# Editing a minibinder for N-dimethylarginine dimethylaminohydrolase

The target is N-dimethylarginine dimethylaminohydrolase from Actinomycetes.

Target sequence: MKPEPGLPDMVFAANAAVVVEGRVFGSLFLAPERRPESVPYESWFKAEGYEVHYPESVCEGEGDLVPAGRWILAGTGFRTTRRAHREVQEFFGVPVIGLTLVDPYFYHLDTALFVLDEENIAYYPEAFSPGSREVLARLYPDAVLATREDAMAFGLNSVSDGRHVFVSPGATALTARLADRGYVPVPVDLSEFHKAGGGIKCCTQEIRS

Starting binder: MKIEILAFYDEDGKMVDAILILIFDKNGKLKSIFMNDEDKPGDPFIRLKNATEEEAIKYVKSKGDYKVKRFR

Folding the sequences together gives this model.
Amino acid sequence: MKPEPGLPDMVFAANAAVVVEGRVFGSLFLAPERRPESVPYESWFKAEGYEVHYPESVCEGEGDLVPAGRWILAGTGFRTTRRAHREVQEFFGVPVIGLTLVDPYFYHLDTALFVLDEENIAYYPEAFSPGSREVLARLYPDAVLATREDAMAFGLNSVSDGRHVFVSPGATALTARLADRGYVPVPVDLSEFHKAGGGIKCCTQEIRS
Amino acid sequence: MKIEILAFYDEDGKMVDAILILIFDKNGKLKSIFMNDEDKPGDPFIRLKNATEEEAIKYVKSKGDYKVKRFR
Repeated sequence: MKPEPGLPDMVFAANAAVVVEGRVFGSLFLAPERRPESVPYESWFKAEGYEVHYPESVCEGEGDLVPAGRWILAGTGFRTTRRAHREVQEFFGVPVIGLTLVDPYFYHLDTALFVLDEENIAYYPEAFSPGSREVLARLYPDAVLATREDAMAFGLNSVSDGRHVFVSPGATALTARLADRGYVPVPVDLSEFHKAGGGIKCCTQEIRS
Repeated sequence: MKIEILAFYDEDGKMVDAILILIFDKNGKLKSIFMNDEDKPGDPFIRLKNATEEEAIKYVKSKGDYKVKRFR
């Protein structure tokens, strides 16, 4: 991990780890050449006093592991294995709900889904297998649904504090729906990061108490 | 609506690739069971129709000597 010259400054940091309640589940990247990226993160987290675990299975951090309160929503199909979901559940001691991604444009869960608050999410249903869609519809009957245009604009690669939603300006239908539900959309233009395949969420590392 | 999740562990304490998602109405009546188990690659969940909680647990346990943990 690069030292922080005043602020954490790591592009696509979300793929490096998942942090919940002082515990860190690190990444084992699919591409072998990326695997050394975990070493600086591990060193930093340990130096800050976190309990750190690294998986035996390919797992790309918060890109595919989205803590959602009582459980963790976990993506598979492209970048994180189903076996990694079991390791996550054992490490955090909370249930992991595995969701199958089926559209290669949305190869990480956090490009197809994000948490709005402690009880609700926003997602693009067509990114998911039929079984995963049915589970999401039953778990989150009031979810804010995104269109394909929203999703292609990286509208689901967003961050919410429970009221304010930092979202791509191009996700116009999603933005309107969020406002209709009482959230406060805050447009953040990251068009150059979108060209590289990332969005707002990919540029952050959330540390959850 | 109340949601409970059952996870299954082998004799070595390792989680097996099977969970049950139990969805109860406000009166505590079981409305839906979703199953994701290690014998069903690809799509993670199917809805079990007309199964009781006990029948779903028995099905998963028919595949091994598993302990169950309930998350509420």

Every structure and outcome here is computed, not measured.

## Mutant 1

Q: Is the binder edit Pro44Ser harmful or helpful?

A: Neither, the prediction suggests. Proline rests against the target's Gly98, while serine adds hydrogen bonds to Gly98 and Thr100. The binder's Gly42 loses its own bond to Thr100, perhaps offsetting the gain. Pro44 stays.

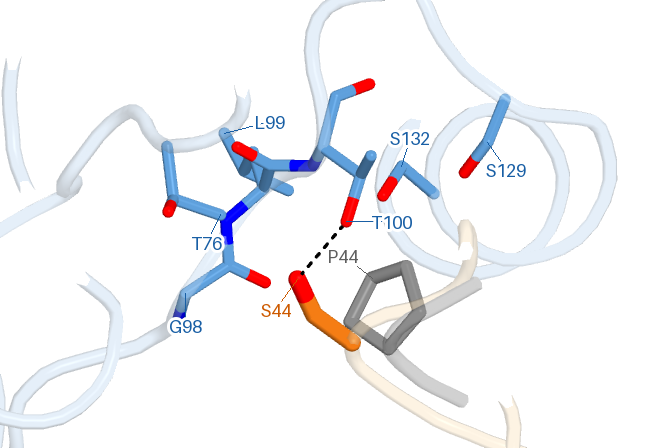
Pro44Ser near target Gly98 and Thr100, with the old side chain gray, the new one orange and target residues blue. Only one of the repeated predictions is pictured each time, with dashes for its possible hydrogen bonds; only those that persist from model to model count as bonds in the text.

## Mutant 2

Q: Does Phe34Val do anything to binding?

A: Not really; it is predicted to be neutral. Phenylalanine covers the target's Glu134, Val135 and Arg138, while the smaller valine reaches only Arg138. New contacts elsewhere, including binder Ile19 against target Ile97, may compensate. Phe34 stays.

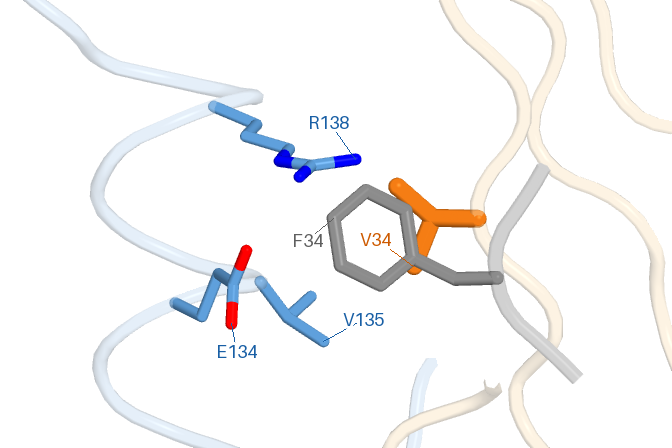
Phe34Val beside target Glu134, Val135 and Arg138.

## Mutant 3

Q: Does Phe45Tyr make a better or a worse binder?

A: Neither; predicted binding stays comparable. Tyrosine keeps the contact with target Val135 and hydrogen-bonds to the Gly98 backbone, but both it and binder Ile21 lose touch with target Ile97. This apparently even trade is not kept.

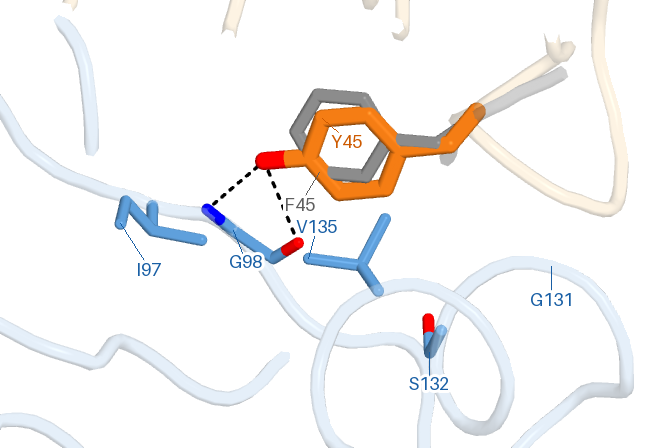
Phe45Tyr near target Ile97, Gly98 and Val135.

## Mutant 4

Q: True or false: Ile3Leu, Phe34Tyr and Pro44Lys together weaken binding.

A: True, by a wide predicted margin. The original residues touch the target at Trp71 and Leu139, the Glu134–Arg138 stretch, and Gly98, respectively. The mutant cannot be placed reliably on the target, so no single edit can be blamed. All are dropped.

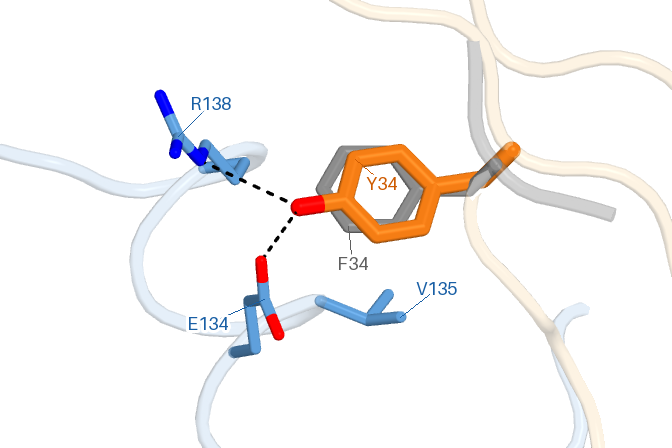
Phe34Tyr beside target Glu134, Val135 and Arg138.

## Mutant 5

Q: What's the likely effect of Met15Arg with Ile23Phe?

A: A predicted gain in binding. Methionine only leans on target Gln89; arginine also hydrogen-bonds to it, and its backbone bonds to Glu90. On the binder's second strand, the larger Phe23 extends the packing from target Arg138 to Leu139. Either edit could be responsible, and the pair becomes the best design so far.

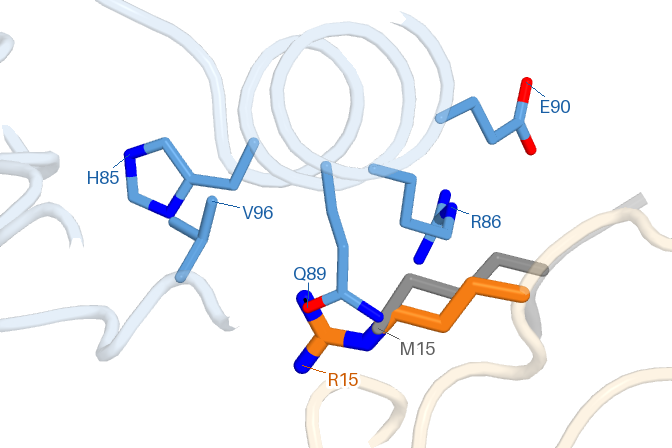
Met15Arg near target Gln89 and Glu90.

## Mutant 6

Q: If you tried Pro44Asn, what would you anticipate?

A: A large predicted improvement. In this background proline lies against target Arg82. Asparagine keeps that contact and hydrogen-bonds to Thr100 through both side chain and backbone, using donors that proline lacks. Serine also bonded to Thr100 without benefit, so the combination with Arg82 packing may be what counts. Asn44 joins the best design so far.

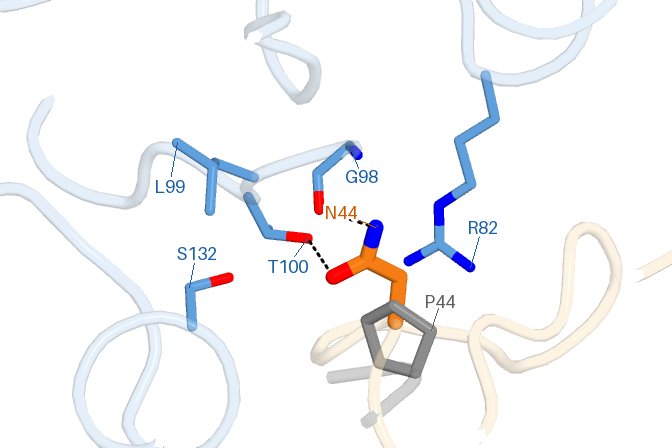
Pro44Asn near target Arg82 and Thr100.

## Mutant 7

Q: Are Ile3Ser, Val16Tyr and Phe34Arg together harmful or helpful?

A: Very harmful, the prediction says, and no dependable binding position emerges. Ile3 and Phe34 give up hydrophobic side chains, while tyrosine adds bulk where Val16 meets target Arg86, Gln89 and Glu90. Any of these might disrupt the fit, and none is kept.

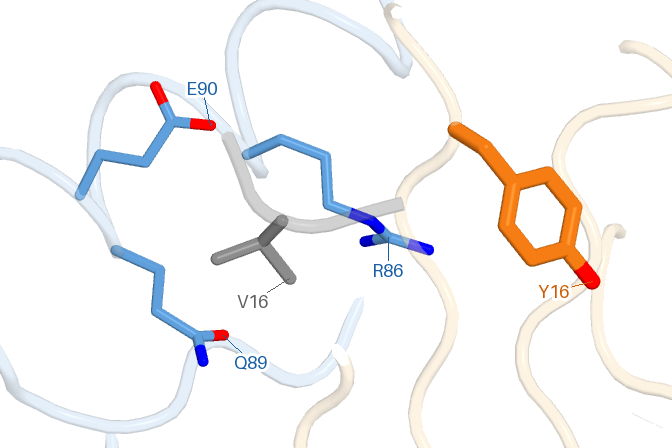
Val16Tyr, overlaid on the earlier design's pose, near target Arg86, Gln89 and Glu90.

## Mutant 8

Q: Do Val16Leu and Ser32Asp do anything to binding?

A: Yes, they are predicted to weaken it. Aspartate forms a salt bridge with target Arg138, which serine only grazed. Leucine, however, loses valine's packing against target Arg86 and Glu90, and its backbone bonds shift. That looks the likelier cost, though the edits are not separated. The pair is set aside.

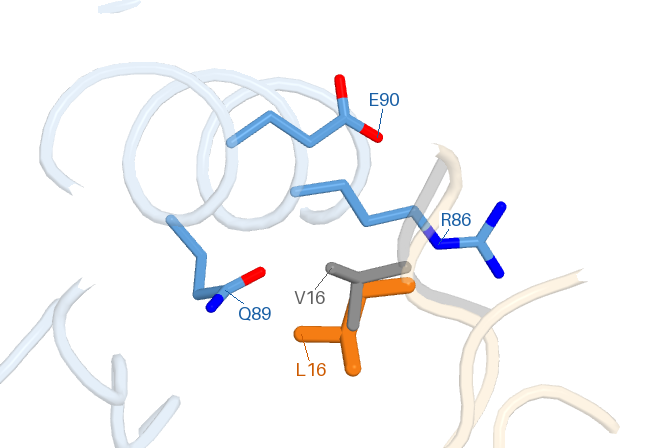
Val16Leu beside target Arg86, Gln89 and Glu90.

## Mutant 9

Q: Does Asn44Ile make a better or a worse binder?

A: A much worse one, as modelled. Isoleucine sits against target Gly98 and Leu99 and keeps the backbone bond to Thr100, but loses the side-chain bond and the Arg82 contact. Hydrophobic packing seems a poor substitute here, so Asn44 stays.

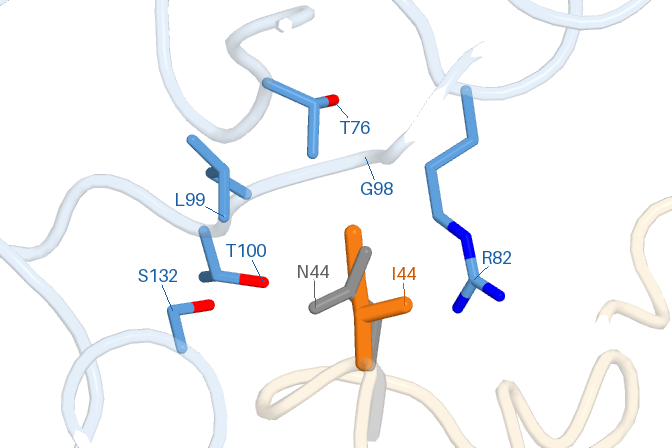
Asn44Ile near target Arg82, Gly98, Leu99 and Thr100.

## Mutant 10

Q: True or false: Val16Phe, Ile19Ala and Arg47Met together weaken binding.

A: True, according to the prediction. Phe16 merely brushes target Arg86, forfeiting valine's contacts, and Ala19 loses isoleucine's faint ones. Met47 removes a positive charge near target Arg138, but any relief seems insufficient. The edits are discarded.

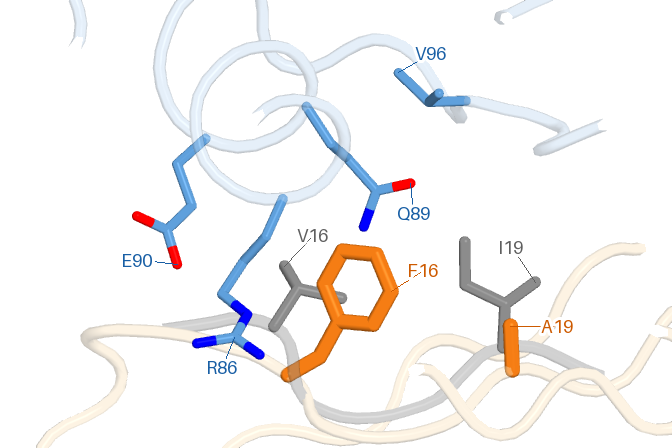
Val16Phe and Ile19Ala near target Arg86, Gln89, Glu90 and Val96.

## Mutant 11

Q: What's the likely effect of Asn44Leu?

A: A large predicted loss. Leucine is close to asparagine in size and still touches target Arg82, yet both hydrogen bonds to Thr100 disappear. Filling the space is apparently not enough without the polar amide. Asn44 stays.

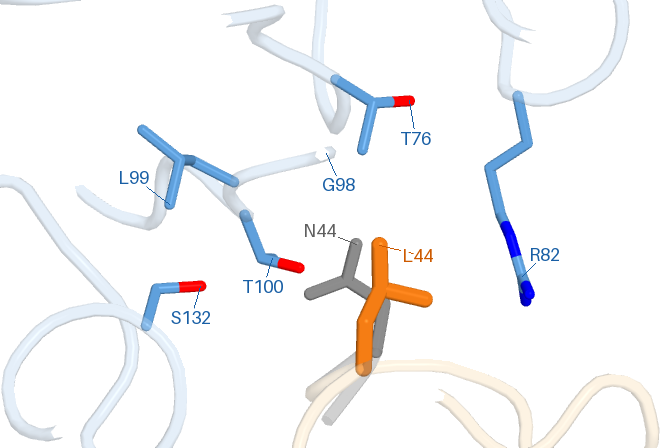
Asn44Leu near target Arg82, Gly98 and Thr100.

## Mutant 12

Q: If you tried Ser32Asp, Lys40Arg and Phe45Ile, what would you anticipate?

A: A predicted improvement. Asp32 again pairs its negative charge with target Arg138, this time with Val16 intact. Arg40 keeps lysine's backbone bond to target Arg82, and Ile45 holds target Gly131 and Val135 while releasing Ser132. Elsewhere, binder Arg15 bonds to target Gln89 and Val96. Credit cannot be divided, and all three enter the best design so far.

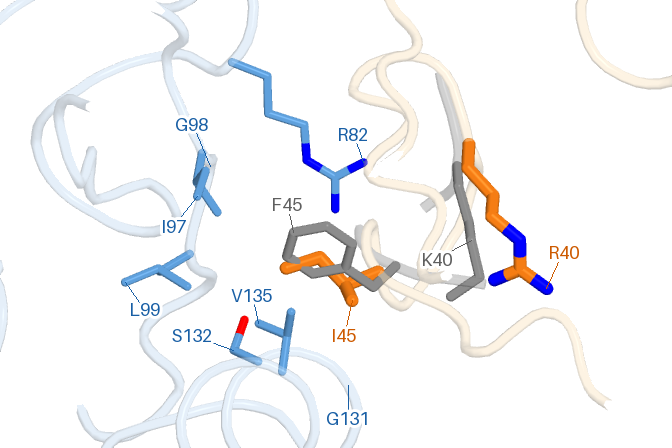
Phe45Ile and Lys40Arg near target Arg82, Gly131, Ser132 and Val135.

## Mutant 13

Q: Are Asp17Ala and Ile19Leu together harmful or helpful?

A: Neither, in the prediction. Alanine gives up a salt bridge to target Arg86, but binder Asp39 forms one instead, which may cushion the loss. Leu19 slips off target Ile97 and just skims Val96. Neither edit is kept.

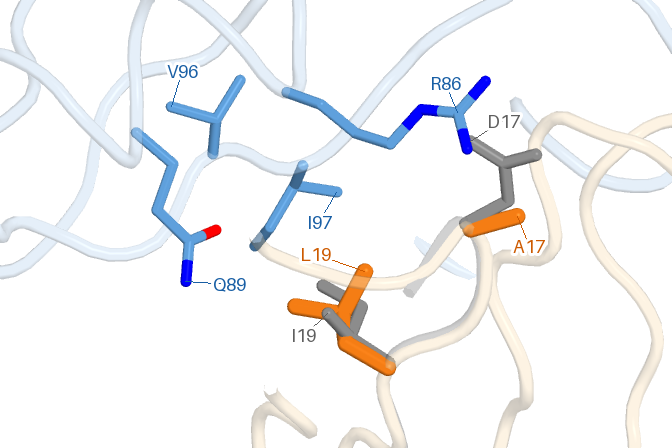
Ile19Leu and Asp17Ala near target Arg86, Val96 and Ile97.

## Mutant 14

Q: Does Asp32Glu do anything to binding?

A: Not really, as computed. The longer glutamate keeps both the packing and the salt bridge with target Arg138, suggesting that either acid can reach this flexible partner. Asp32 stays.

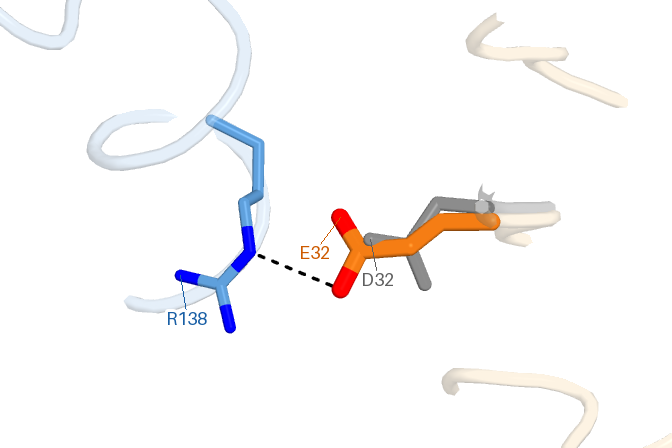
Asp32Glu beside target Arg138.

## Mutant 15

Q: Do Tyr9His and Phe34Leu make a better or a worse binder?

A: A far worse one, by prediction. Position 9 switches its hydrogen bond from target Gln89 to Glu90, while Leu34 touches the same residues as phenylalanine. Elsewhere, binder Asn44 loses target Arg82 and Gly98, and binder Ile21 loses target Ile97. The local contacts don't explain so large a drop. Both edits are dropped.

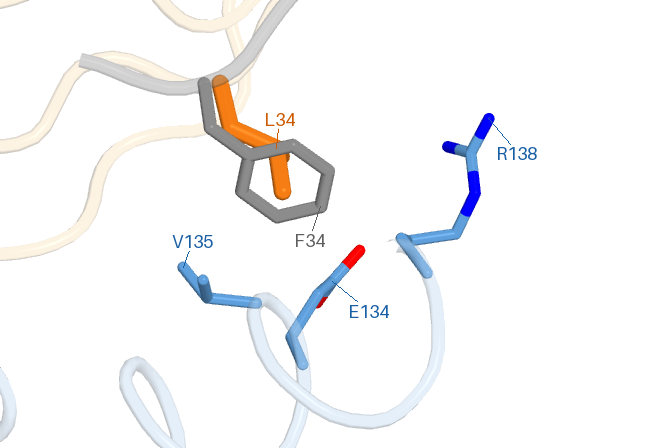
Phe34Leu beside target Glu134, Val135 and Arg138.

## Mutant 16

Q: True or false: Arg15Asn, Asn44Ser and Asp65Tyr together weaken binding.

A: True, the prediction indicates. The shorter Asn15 loses arginine's bonds to target Gln89, Glu90 and Val96, touching only Arg86. Ser44 still bonds to target Gly98 and Thr100 but leaves Arg82. Position 65 makes no lasting contact either way, so the first two edits are likelier causes. None is kept.

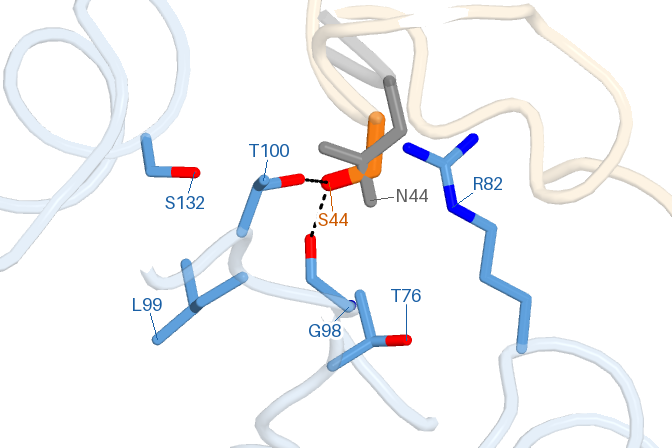
Asn44Ser near target Arg82, Gly98 and Thr100.

## The final design

Mutant 12 is the best overall, carrying Met15Arg, Ile23Phe, Ser32Asp, Lys40Arg, Pro44Asn and Phe45Ile. Its interface is modelled with confidence, and its predicted binding is far better than the starting binder's.

Final sequence: MKIEILAFYDEDGKRVDAILILFFDKNGKLKDIFMNDEDRPGDNIIRLKNATEEEAIKYVKSKGDYKVKRFR

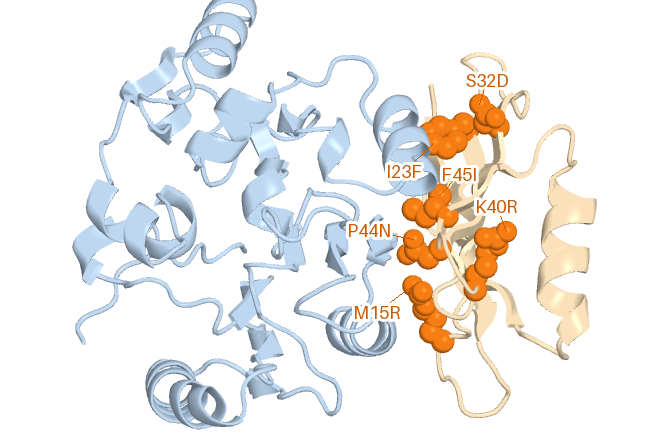
The final complex, with the target pale blue, the binder pale orange and the changed side chains as orange spheres.

## What this target wants

The predictions most clearly favor asparagine at binder position 44, hydrogen-bonding to target Gly98 and Thr100 while lying against Arg82. They also favor, on evidence from combined edits, a long polar Arg15 reaching target Gln89, and Phe23 plus an acid at 32 meeting target Arg138.

Hydrophobic binder residues carry much of the remaining interface: Ile3 and Ile5 on target Trp71, Ile19 and Ile21 on Ile97, and Phe34 and Ile45 on Val135.

The predictions argue against isoleucine or leucine at 44 and, less firmly, against enlarging Val16 or replacing Ile3. Position 34 tolerates valine, but tyrosine, arginine and leucine appear there only in combinations predicted to bind much worse.